A lysine, long and positively charged, projects from a loop of the target, an SRPBCC family protein from an unclassified Lactobacillus. Nearby lie a second loop and a helical stretch rich in leucine and isoleucine. The binder was a 115-residue nanobody, numbered here sequentially along its chain. None of these binders was made or assayed, so every structure and outcome is a computed prediction.

Target sequence: MEQKIFTNVRLVNQNQEQVQRFLLQPQSILKWVPEIRITEQSSDQFVIERTTEAPNKREQIKIISDNDQVTYVSTQGKIAYQVEFQLSKQSGKTLIKESLYLADQAAGKLPLKLLKPIAKHAFNLNLNNLAQVLEAQS

Starting nanobody: EVQLVESGGGLVQAGESLRLSCAASGSISSFWLVGWYRQPPGKQREGVAAILADGPTGYAESVKGRFAISKANAKNTVYLQMNSLRPEDTAVYYCKVSTHLDDYWGQGTQVTVSS

Folding the sequences together gives this model.
């Protein structure tokens, strides 16, 4: 079972199809998530390694697309998680709802009350990077 | 493989302060999460404060504004400054560090706050 930990929201000045296409490309993550590298890649899966201290030094991410949602499913690290990007159109822009989910077993091993505001903020910083990259593309 | 030694516990009166220390045998800059937990008498261990490798901190609501976690990487030491202590803060306090592979716990230090 999966537990929703937080949701971040960002309105991006870019059309939804381009946002979705960008998120579906594994190499795109290098443009908005700092201090990672891709070491293995296929069409819908990739392996990242982090260059800093992190719970998941190495993890596999599978990309799932369903209508207006893109989900990154992370496995093979210390903490398995999912990030859902729910996209919707708003007056020529795209609203991104970024939600983090943990499996109940992973959630039970973490001091979530202490970590949730930290993680929410860190994911929001990267979401802002994503927005800036998307808005720089014309 | 990582050894943690807590110190600084003791008996104090309500309203007083204590500073807990946790000395690590390895470099604390190599841990992604360092934290303090406590186990009150007859209760389950609970998280108190945490600090990430890059500096962000988190606190339990019951201690927010009164406790402060910090670290000194050069000394391989984590601190918990506990101000305005209350009888309900009475517990064994444990240091914990997490790597990408394992978690390590200290042996604990007793804090007792009398009214």
């Amino acid at each position: 079972m999966e537990q929703k930990i937080f949701t971040n929201v960002r309105l991006v000045n870019q059309n939804q199809e381009q946002v979705q296409r960008f998120l579906l490309q594994p190499q795109s993550i290098l443009k908005w998530v700092p201090e990672i590298r891709i070491t293995e890649q296929s069409s819908d899966q990739f392996v990242i390694e982090r260059t800093t201290e992190a719970p998941n030094k190495r993890e596999q991410i599978k990309i799932i697309s369903d209508n207006d949602q893109v989900t990154y499913v992370s496995t093979q690290g210390k903490i398995a998680y999912q990030v859902e990007f729910q996209l919707s159109k708003q007056s020529g822009k795209t609203l991104i709802k970024e939600s983090l989910y943990l499996a109940d077993q992973a959630a039970g091993k973490l001091p979530l009350k202490l970590l949730k505001p930290i993680a929410k903020h860190a994911f929001n910083l990267n979401l802002n990077n994503l927005a800036q990259v998307l808005e720089a593309q014309s | 493989e990582v050894q943690l030694v807590e110190s600084g516990g003791g008996l104090v009166q309500a309203g007083e302060s204590l500073r807990l220390s946790c000395a690590a045998s390895g470099s604390i800059s190599s841990f992604w999460l360092v934290g303090w937990y406590r186990q009150p008498p007859g209760k389950q261990r609970e998280g108190v404060a945490a600090i990430l490798a890059d500096g962000p901190t988190g606190y339990a609501e019951s201690v927010k504004g009164r406790f402060a976690i910090s670290k000194a990487n050069a000394k391989n030491t984590v601190y918990l400054q506990m101000n305005s202590l209350r009888p309900e803060d009475t517990a064994v306090y444990y240091c914990k560090v997490s790597t990408h592979l394992d978690d390590y716990w200290g042996q604990g230090t007793q804090v007792t706050v009398s009214s």

At the outset, the binder's CDR3 held that lysine, Lys78, through Thr99 and Asp103. Its Trp32 in CDR1 lay against the target's Glu53, Ala54, Pro55 and Ile79, while its Leu33, Tyr37, Ala50, Leu52 and Pro56 shared the target's nonpolar Pro111, Leu114, Leu115 and Ile118. Each design was made from, and compared with, the best one up to that point, called the parent sequence. All swaps were in the binder.

## Design 1: position 52

Phenylalanine went in place of Leu52, a CDR2 residue resting on the target's Ile118. The binding call was a predicted loss. The ring reached the target's Leu115 as well, but the binder's Leu33 left the target's Pro111, suggesting that the extra bulk displaced a neighbor.

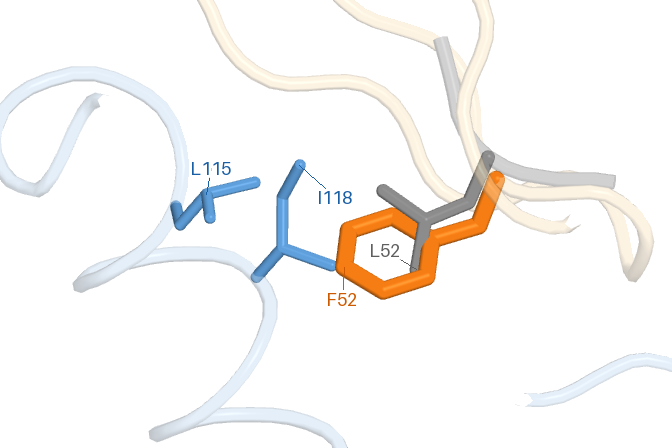
Phenylalanine in place of Leu52 beside the target's Leu115 and Ile118, with old side chains gray, new ones orange and target residues blue. Each close-up shows one of several predicted models, with close polar atoms joined by dashes; the description keeps to bonds found in a majority of the models.

## Design 2: positions 54 and 98

This design put asparagine in place of Asp54, which had no lasting target contact, and phenylalanine in place of Ser98, which grazed the target's Lys78. Predicted affinity increased, and both swaps entered the parent sequence. Phe98 settled on the target's Pro111, while Asn54 stayed clear. Aromatic rings stack well on proline, making Phe98 the likelier contributor, though neither swap was tried alone.

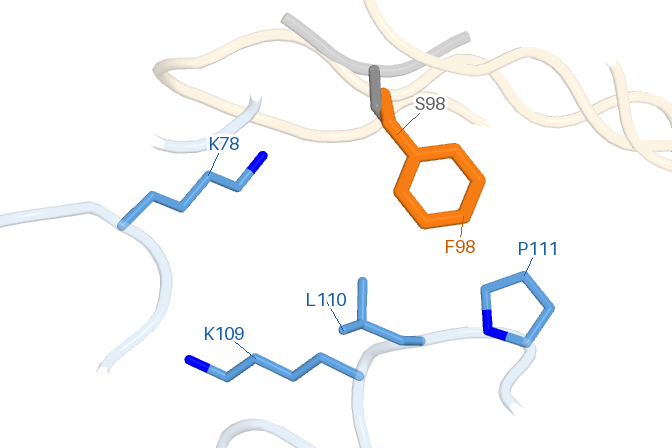
Phenylalanine in place of Ser98, with the target's Lys78, Lys109, Leu110 and Pro111.

## Design 3: positions 100 and 101

Tryptophan in place of His100, which leaned on the target's Lys57, came with aspartate in place of Leu101, which brushed the target's Lys78. Modelled binding deteriorated. Trp100 kept Lys57 and added a backbone hydrogen bond to Lys78, but Asp101 formed no salt bridge, and the binder's Trp32 lost the target's Glu53. An unpaired charge may have outweighed the new bond.

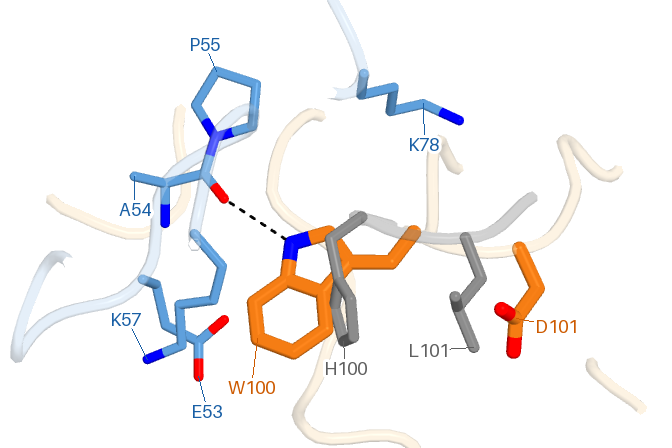
Tryptophan in place of His100 and aspartate in place of Leu101, near the target's Glu53, Lys57 and Lys78.

## Design 4: positions 98 and 103

Tyrosine went in place of Phe98, which covered the target's Pro111, and serine in place of Asp103, the salt-bridge partner of the target's Lys78. Grafting these onto the parent sequence loosened its predicted grip. Tyr98 still covered the proline, whereas Ser103 held nothing steadily, so the missing charge pair was the more plausible cause.

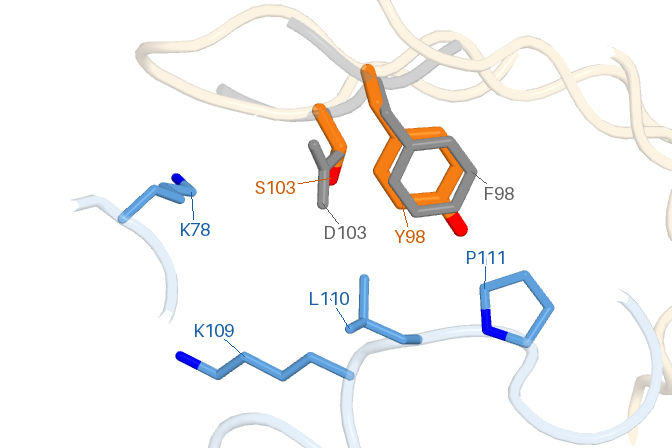
Tyrosine in place of Phe98 and serine in place of Asp103, with the target's Lys78 and Pro111.

## Design 5: positions 29 and 103

Glycine in place of Ser29, at the edge of the target's Glu53, accompanied lysine in place of Asp103, which paired with the target's Lys78. The combination seemed strongly unfavorable to computed binding, and no reliable complex emerged. Repulsion between two lysines could explain this, although glycine may also have slackened CDR1.

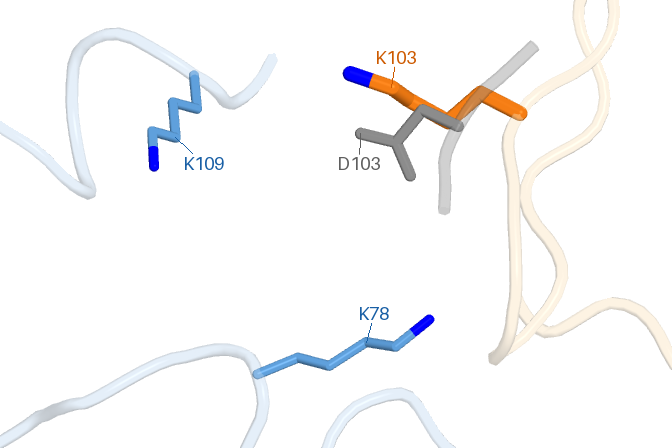
Lysine in place of Asp103, with the target's Lys78 and Lys109.

## Design 6: positions 50 and 100

Valine went in place of Ala50, which met the target's Leu114, and methionine in place of His100, which met the target's Lys57. For the target, the predicted verdict was no appreciable effect. Val50 additionally reached the target's Pro111, and Met100 retained Lys57. Both seemed tolerated, but the parent sequence stayed as it was.

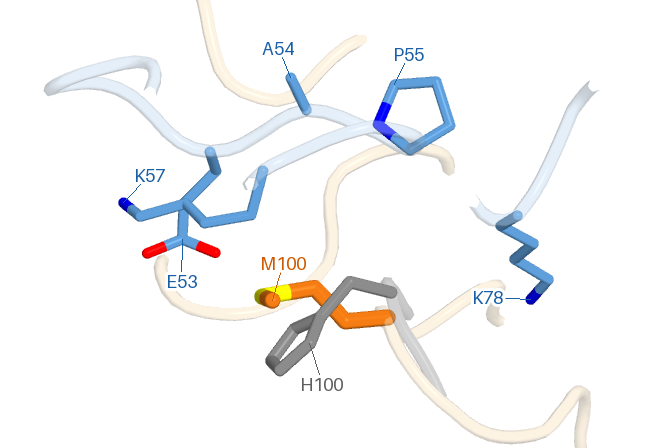
Methionine in place of His100, near the target's Glu53, Lys57 and Lys78.

## Design 7: positions 98 and 101

Valine in place of Phe98, the ring on the target's Pro111, was joined by asparagine in place of Leu101, which skimmed the target's Lys78. The predicted call was a large loss. Val98 lay against Lys78 instead, and Asn101 remained peripheral. The binder's Leu33 also lost Pro111, and its Trp32 lost the target's Glu53. Shrinking the ring probably undermined the packing around the proline, though Asn101 may have shared the blame.

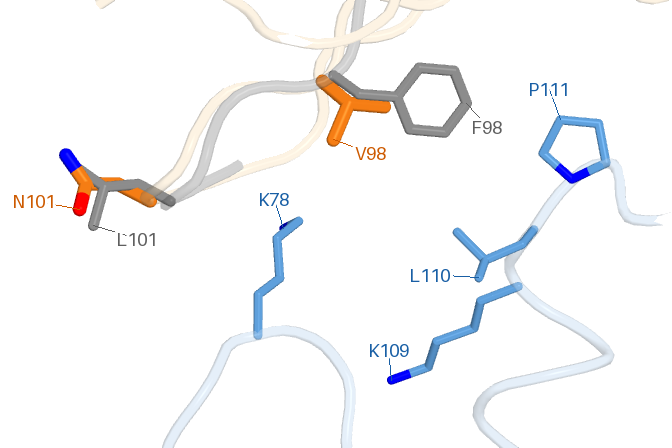
Valine in place of Phe98 and asparagine in place of Leu101, with the target's Lys78 and Pro111.

## Design 8: position 53

Serine went in place of Ala53, a CDR2 residue in slight contact with the target's Glu53. The variant's predicted affinity was maintained, and the swap was not kept. Serine made the same slight contact, its hydroxyl apparently finding no partner.

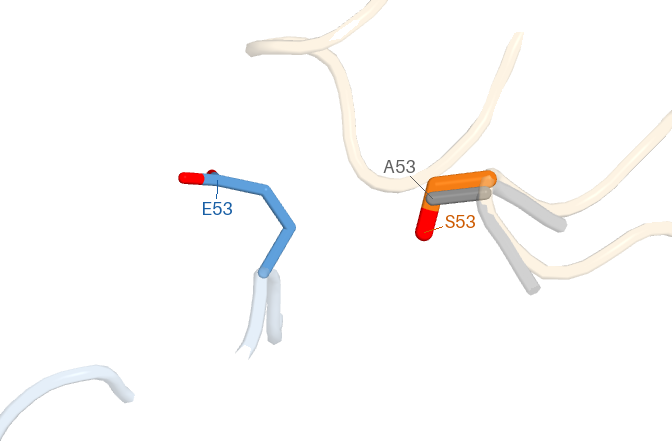
Serine in place of Ala53, beside the target's Glu53.

## Design 9: position 99

Aspartate went in place of Thr99, which shared a backbone hydrogen bond with the target's Lys78. Modelled binding improved, and this became the parent sequence. Asp99 formed a salt bridge with the lysine, the likely source of the gain.

The pose shifted too. The binder's Ser30 gained a backbone hydrogen bond to Lys78, its Trp32 moved from the target's Glu53 and Ala54 onto Lys78, its Leu52 reached the target's Pro55, and its His100 left the target's Lys57.

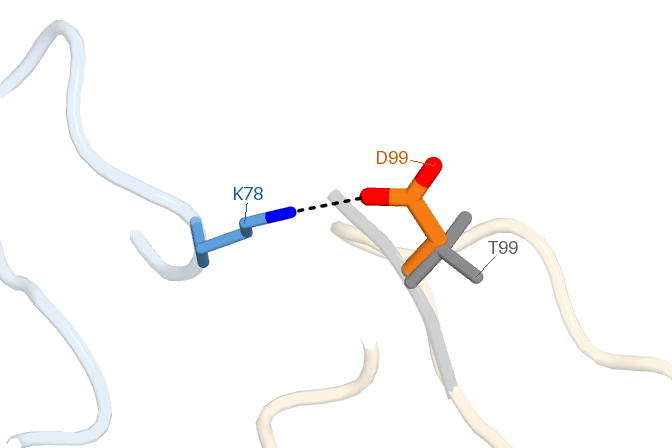
Aspartate in place of Thr99 at the target's Lys78, with the old binder laid onto the new pose.

## Design 10: positions 53 and 56

Serine in place of Ala53, by now skirting the target's Glu53, Ala54 and Pro55, came with alanine in place of Pro56, which pressed on the target's Ile118. Grafting them on improved the predicted grip, and both were carried forward.

Ser53 hydrogen-bonded to the backbone of the target's Ala54, while Ala56 hardly reached Ile118. The binder's Ser30 lost its bond to the target's Lys78, and its Asn54 came off the target's Ala54. Since serine had been neutral earlier, the shifted pose or the removal of a rigid proline may have brought its partner within reach.

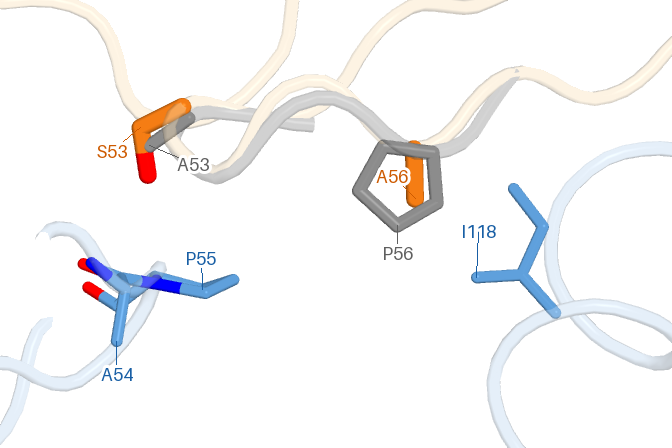
Serine in place of Ala53 and alanine in place of Pro56, with the target's Ala54, Pro55 and Ile118.

## Design 11: positions 50 and 101

Tyrosine went in place of both Ala50, against the target's Leu114, and Leu101. In the current parent sequence, Leu101 nestled among the target's Gln105, Ala106 and Leu110, with a backbone hydrogen bond to Lys109. The pair appeared highly unfavorable to predicted binding, leaving no trustworthy pose. Either ring could have been too large for its space.

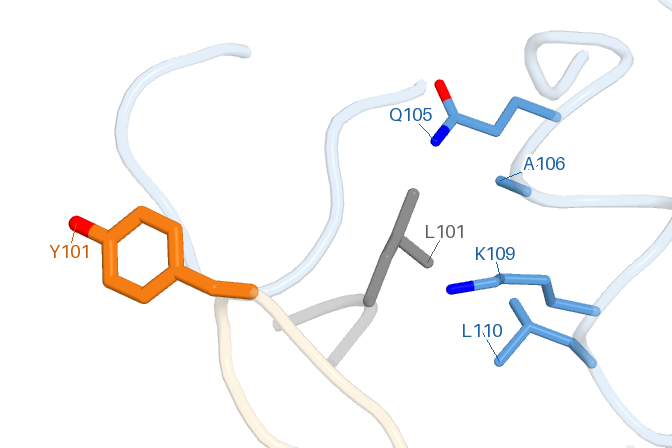
Tyrosine in place of Leu101, laid onto the earlier pose beside the target's Gln105, Ala106, Lys109 and Leu110.

## Design 12: positions 56 and 98

Isoleucine went in place of both Ala56, just touching the target's Ile118, and Phe98, which now spanned the target's Lys109, Leu110 and Pro111. The computed verdict was strongly unfavorable. Ile56 packed against Ile118, but Ile98 lost Pro111 and only grazed the other two, and the binder's Leu101 lost the target's Gln105. As with valine, a branched chain seemed a poor substitute for a flat ring, though Ile56 may have contributed.

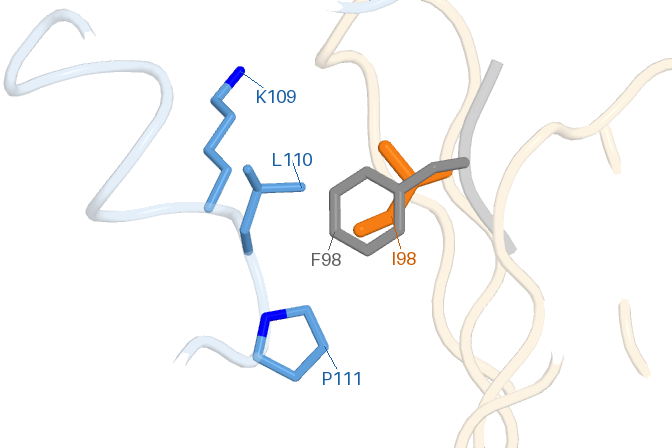
Isoleucine in place of Phe98, with the target's Lys109, Leu110 and Pro111.

## Design 13: positions 30 and 101

Arginine went in place of both Ser30, on the fringe of the target's Lys78, and Leu101, seated among the target's Gln105, Ala106, Lys109 and Leu110. The binding call was a large predicted loss. Arg101 abandoned that seat and merely brushed Lys78, while Arg30 grazed the target's Glu53. Despite a few new contacts, the binder's Trp32, Leu52 and Ser53 lost the target's Lys78, Pro55 and Ala54, respectively. Added positive charge probably suited this lysine-flanked surface poorly.

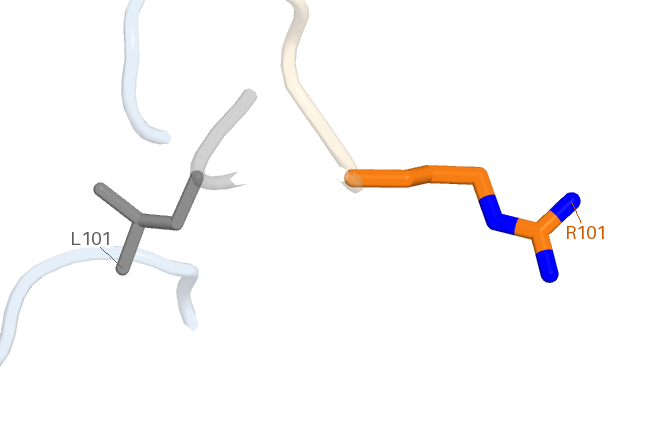
Arginine in place of Leu101, with the old binder laid onto the new pose and no target residue near enough to draw.

## Design 14: position 30

Arginine in place of Ser30, at the margin of the target's Lys78, was next tried alone. Predicted affinity was maintained, and the parent sequence stood. Arg30 made a backbone hydrogen bond to Lys78 without evident benefit. This pointed to Arg101 as the main liability in the preceding design.

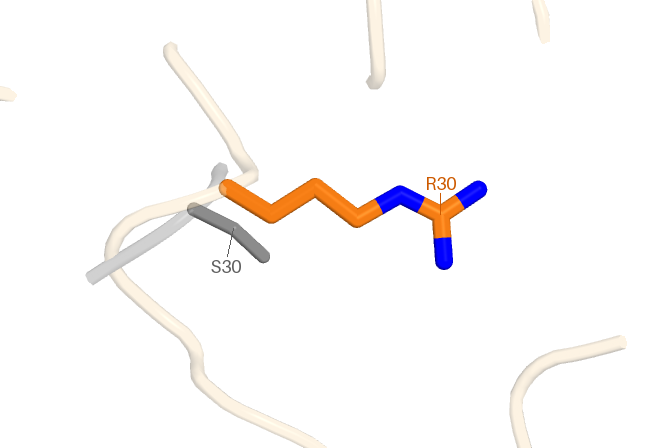
Arginine in place of Ser30, with no target residue near enough to draw.

## Design 15: positions 54 and 58

Glutamine in place of Asn54, now resting on the target's Pro55, came with tyrosine in place of Gly58, which lightly touched the target's Leu114 and Ile118. Modelled binding deteriorated sharply, and no dependable pose was found. A ring where glycine had left room may have crowded the helix, but the two effects could not be separated.

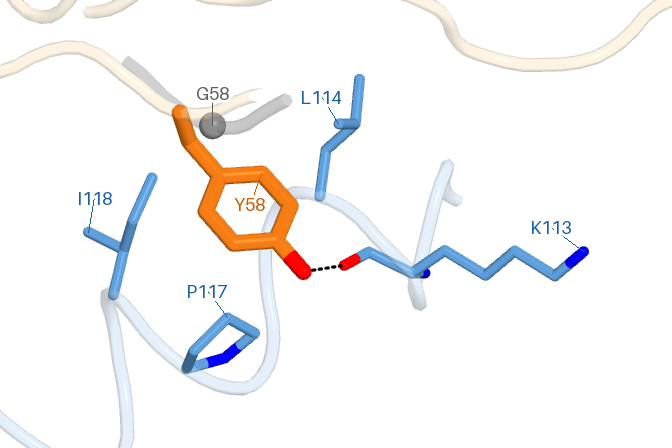
Tyrosine in place of Gly58, with the target's Lys113, Leu114, Pro117 and Ile118.

## Design 16: positions 98 and 101

Aspartate went in place of Phe98 and arginine in place of Leu101, which together had covered the target's Gln105, Ala106 and Lys109 through Pro111. Grafting these on greatly loosened the predicted grip. Both new residues only skimmed the target's Lys78, and the binder's Trp32, Leu52 and Ser53 lost the same partners as in design 13. Charged groups, costly to strip of water, were probably ill suited to replace this nonpolar packing.

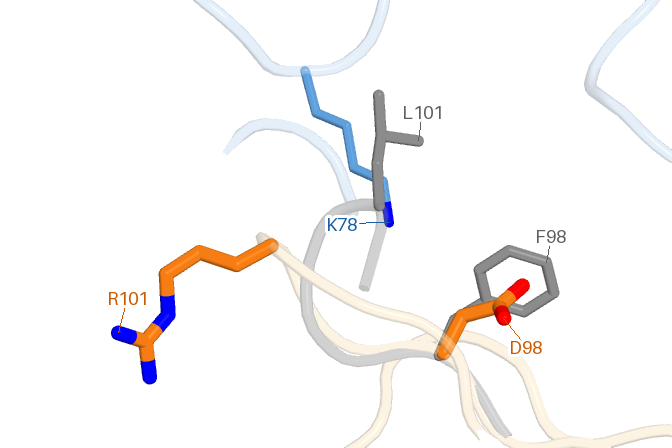
Aspartate in place of Phe98 and arginine in place of Leu101 near the target's Lys78, with the old binder laid onto the new pose.

## Design 17: positions 54 and 56

Lysine in place of Asn54, which lay on the target's Pro55, was combined with threonine in place of Ala56, at the edge of the target's Ile118. The swaps appeared very unfavorable to predicted binding. Lys54 formed a salt bridge with the target's Glu35, and Thr56 packed against Ile118. However, the binder's Trp32 traded the target's Lys78 and Ile79 for Ala54, and its Leu52 lost Pro55. The new contacts may have drawn the binder away from more valuable ones.

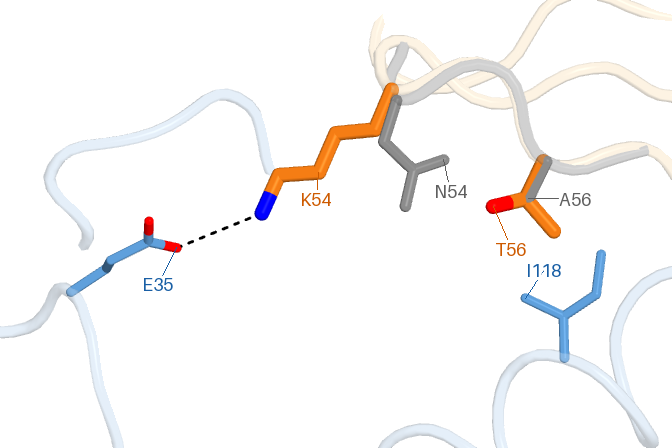
Lysine in place of Asn54 and threonine in place of Ala56 near the target's Glu35 and Ile118, with the old binder laid onto the new pose.

## The resulting binder

Design 10 was the best overall, with a confidently modelled interface and predicted binding far better than at the start. Its new residues were Ser53, Asn54, Ala56, Phe98 and Asp99.

Final nanobody: EVQLVESGGGLVQAGESLRLSCAASGSISSFWLVGWYRQPPGKQREGVAAILSNGATGYAESVKGRFAISKANAKNTVYLQMNSLRPEDTAVYYCKVFDHLDDYWGQGTQVTVSS

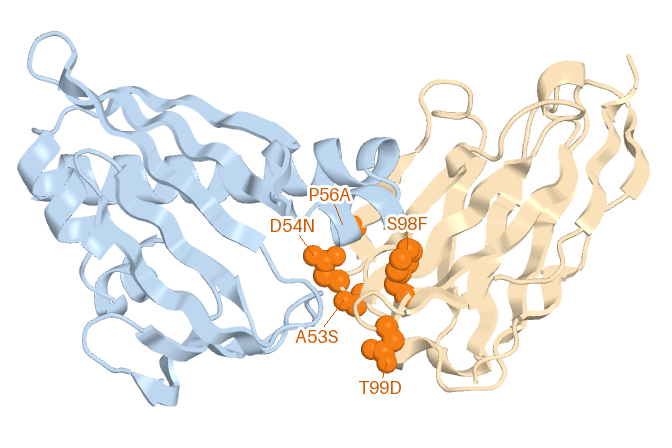
The final complex, with the target pale blue, the binder pale orange and the side chains changed from the start as orange spheres.

## What the target wanted

The predictions favored a negative charge facing the target's Lys78, supplied by the binder's Asp99, with its Trp32 and His100 packed alongside the lysine. They also favored keeping the binder's Asp103, although it was only ever swapped in pairs and was not among the final contacts. Across the target's Gln105 to Pro111, they preferred an aromatic ring at binder position 98 and leucine at 101.

The binder's Leu33, Tyr37, Ala50 and Leu52 supplied nonpolar cover for the target's Pro111, Leu114, Leu115 and Ile118. In CDR2, the preferred set was serine at 53 to bond with the backbone of the target's Ala54, asparagine at 54 against the target's Pro55, and alanine at 56.

The clearest things to avoid were phenylalanine at binder position 52 and arginine at 101. On the weaker evidence of paired swaps, the predictions also disfavored branched or charged residues at 98, lysine at 103, longer chains at 54, branched ones at 56, and tyrosine at 50, 58 or 101. An added contact did not help predicted binding when it came at the expense of the packing around the target's Lys78 and Pro111.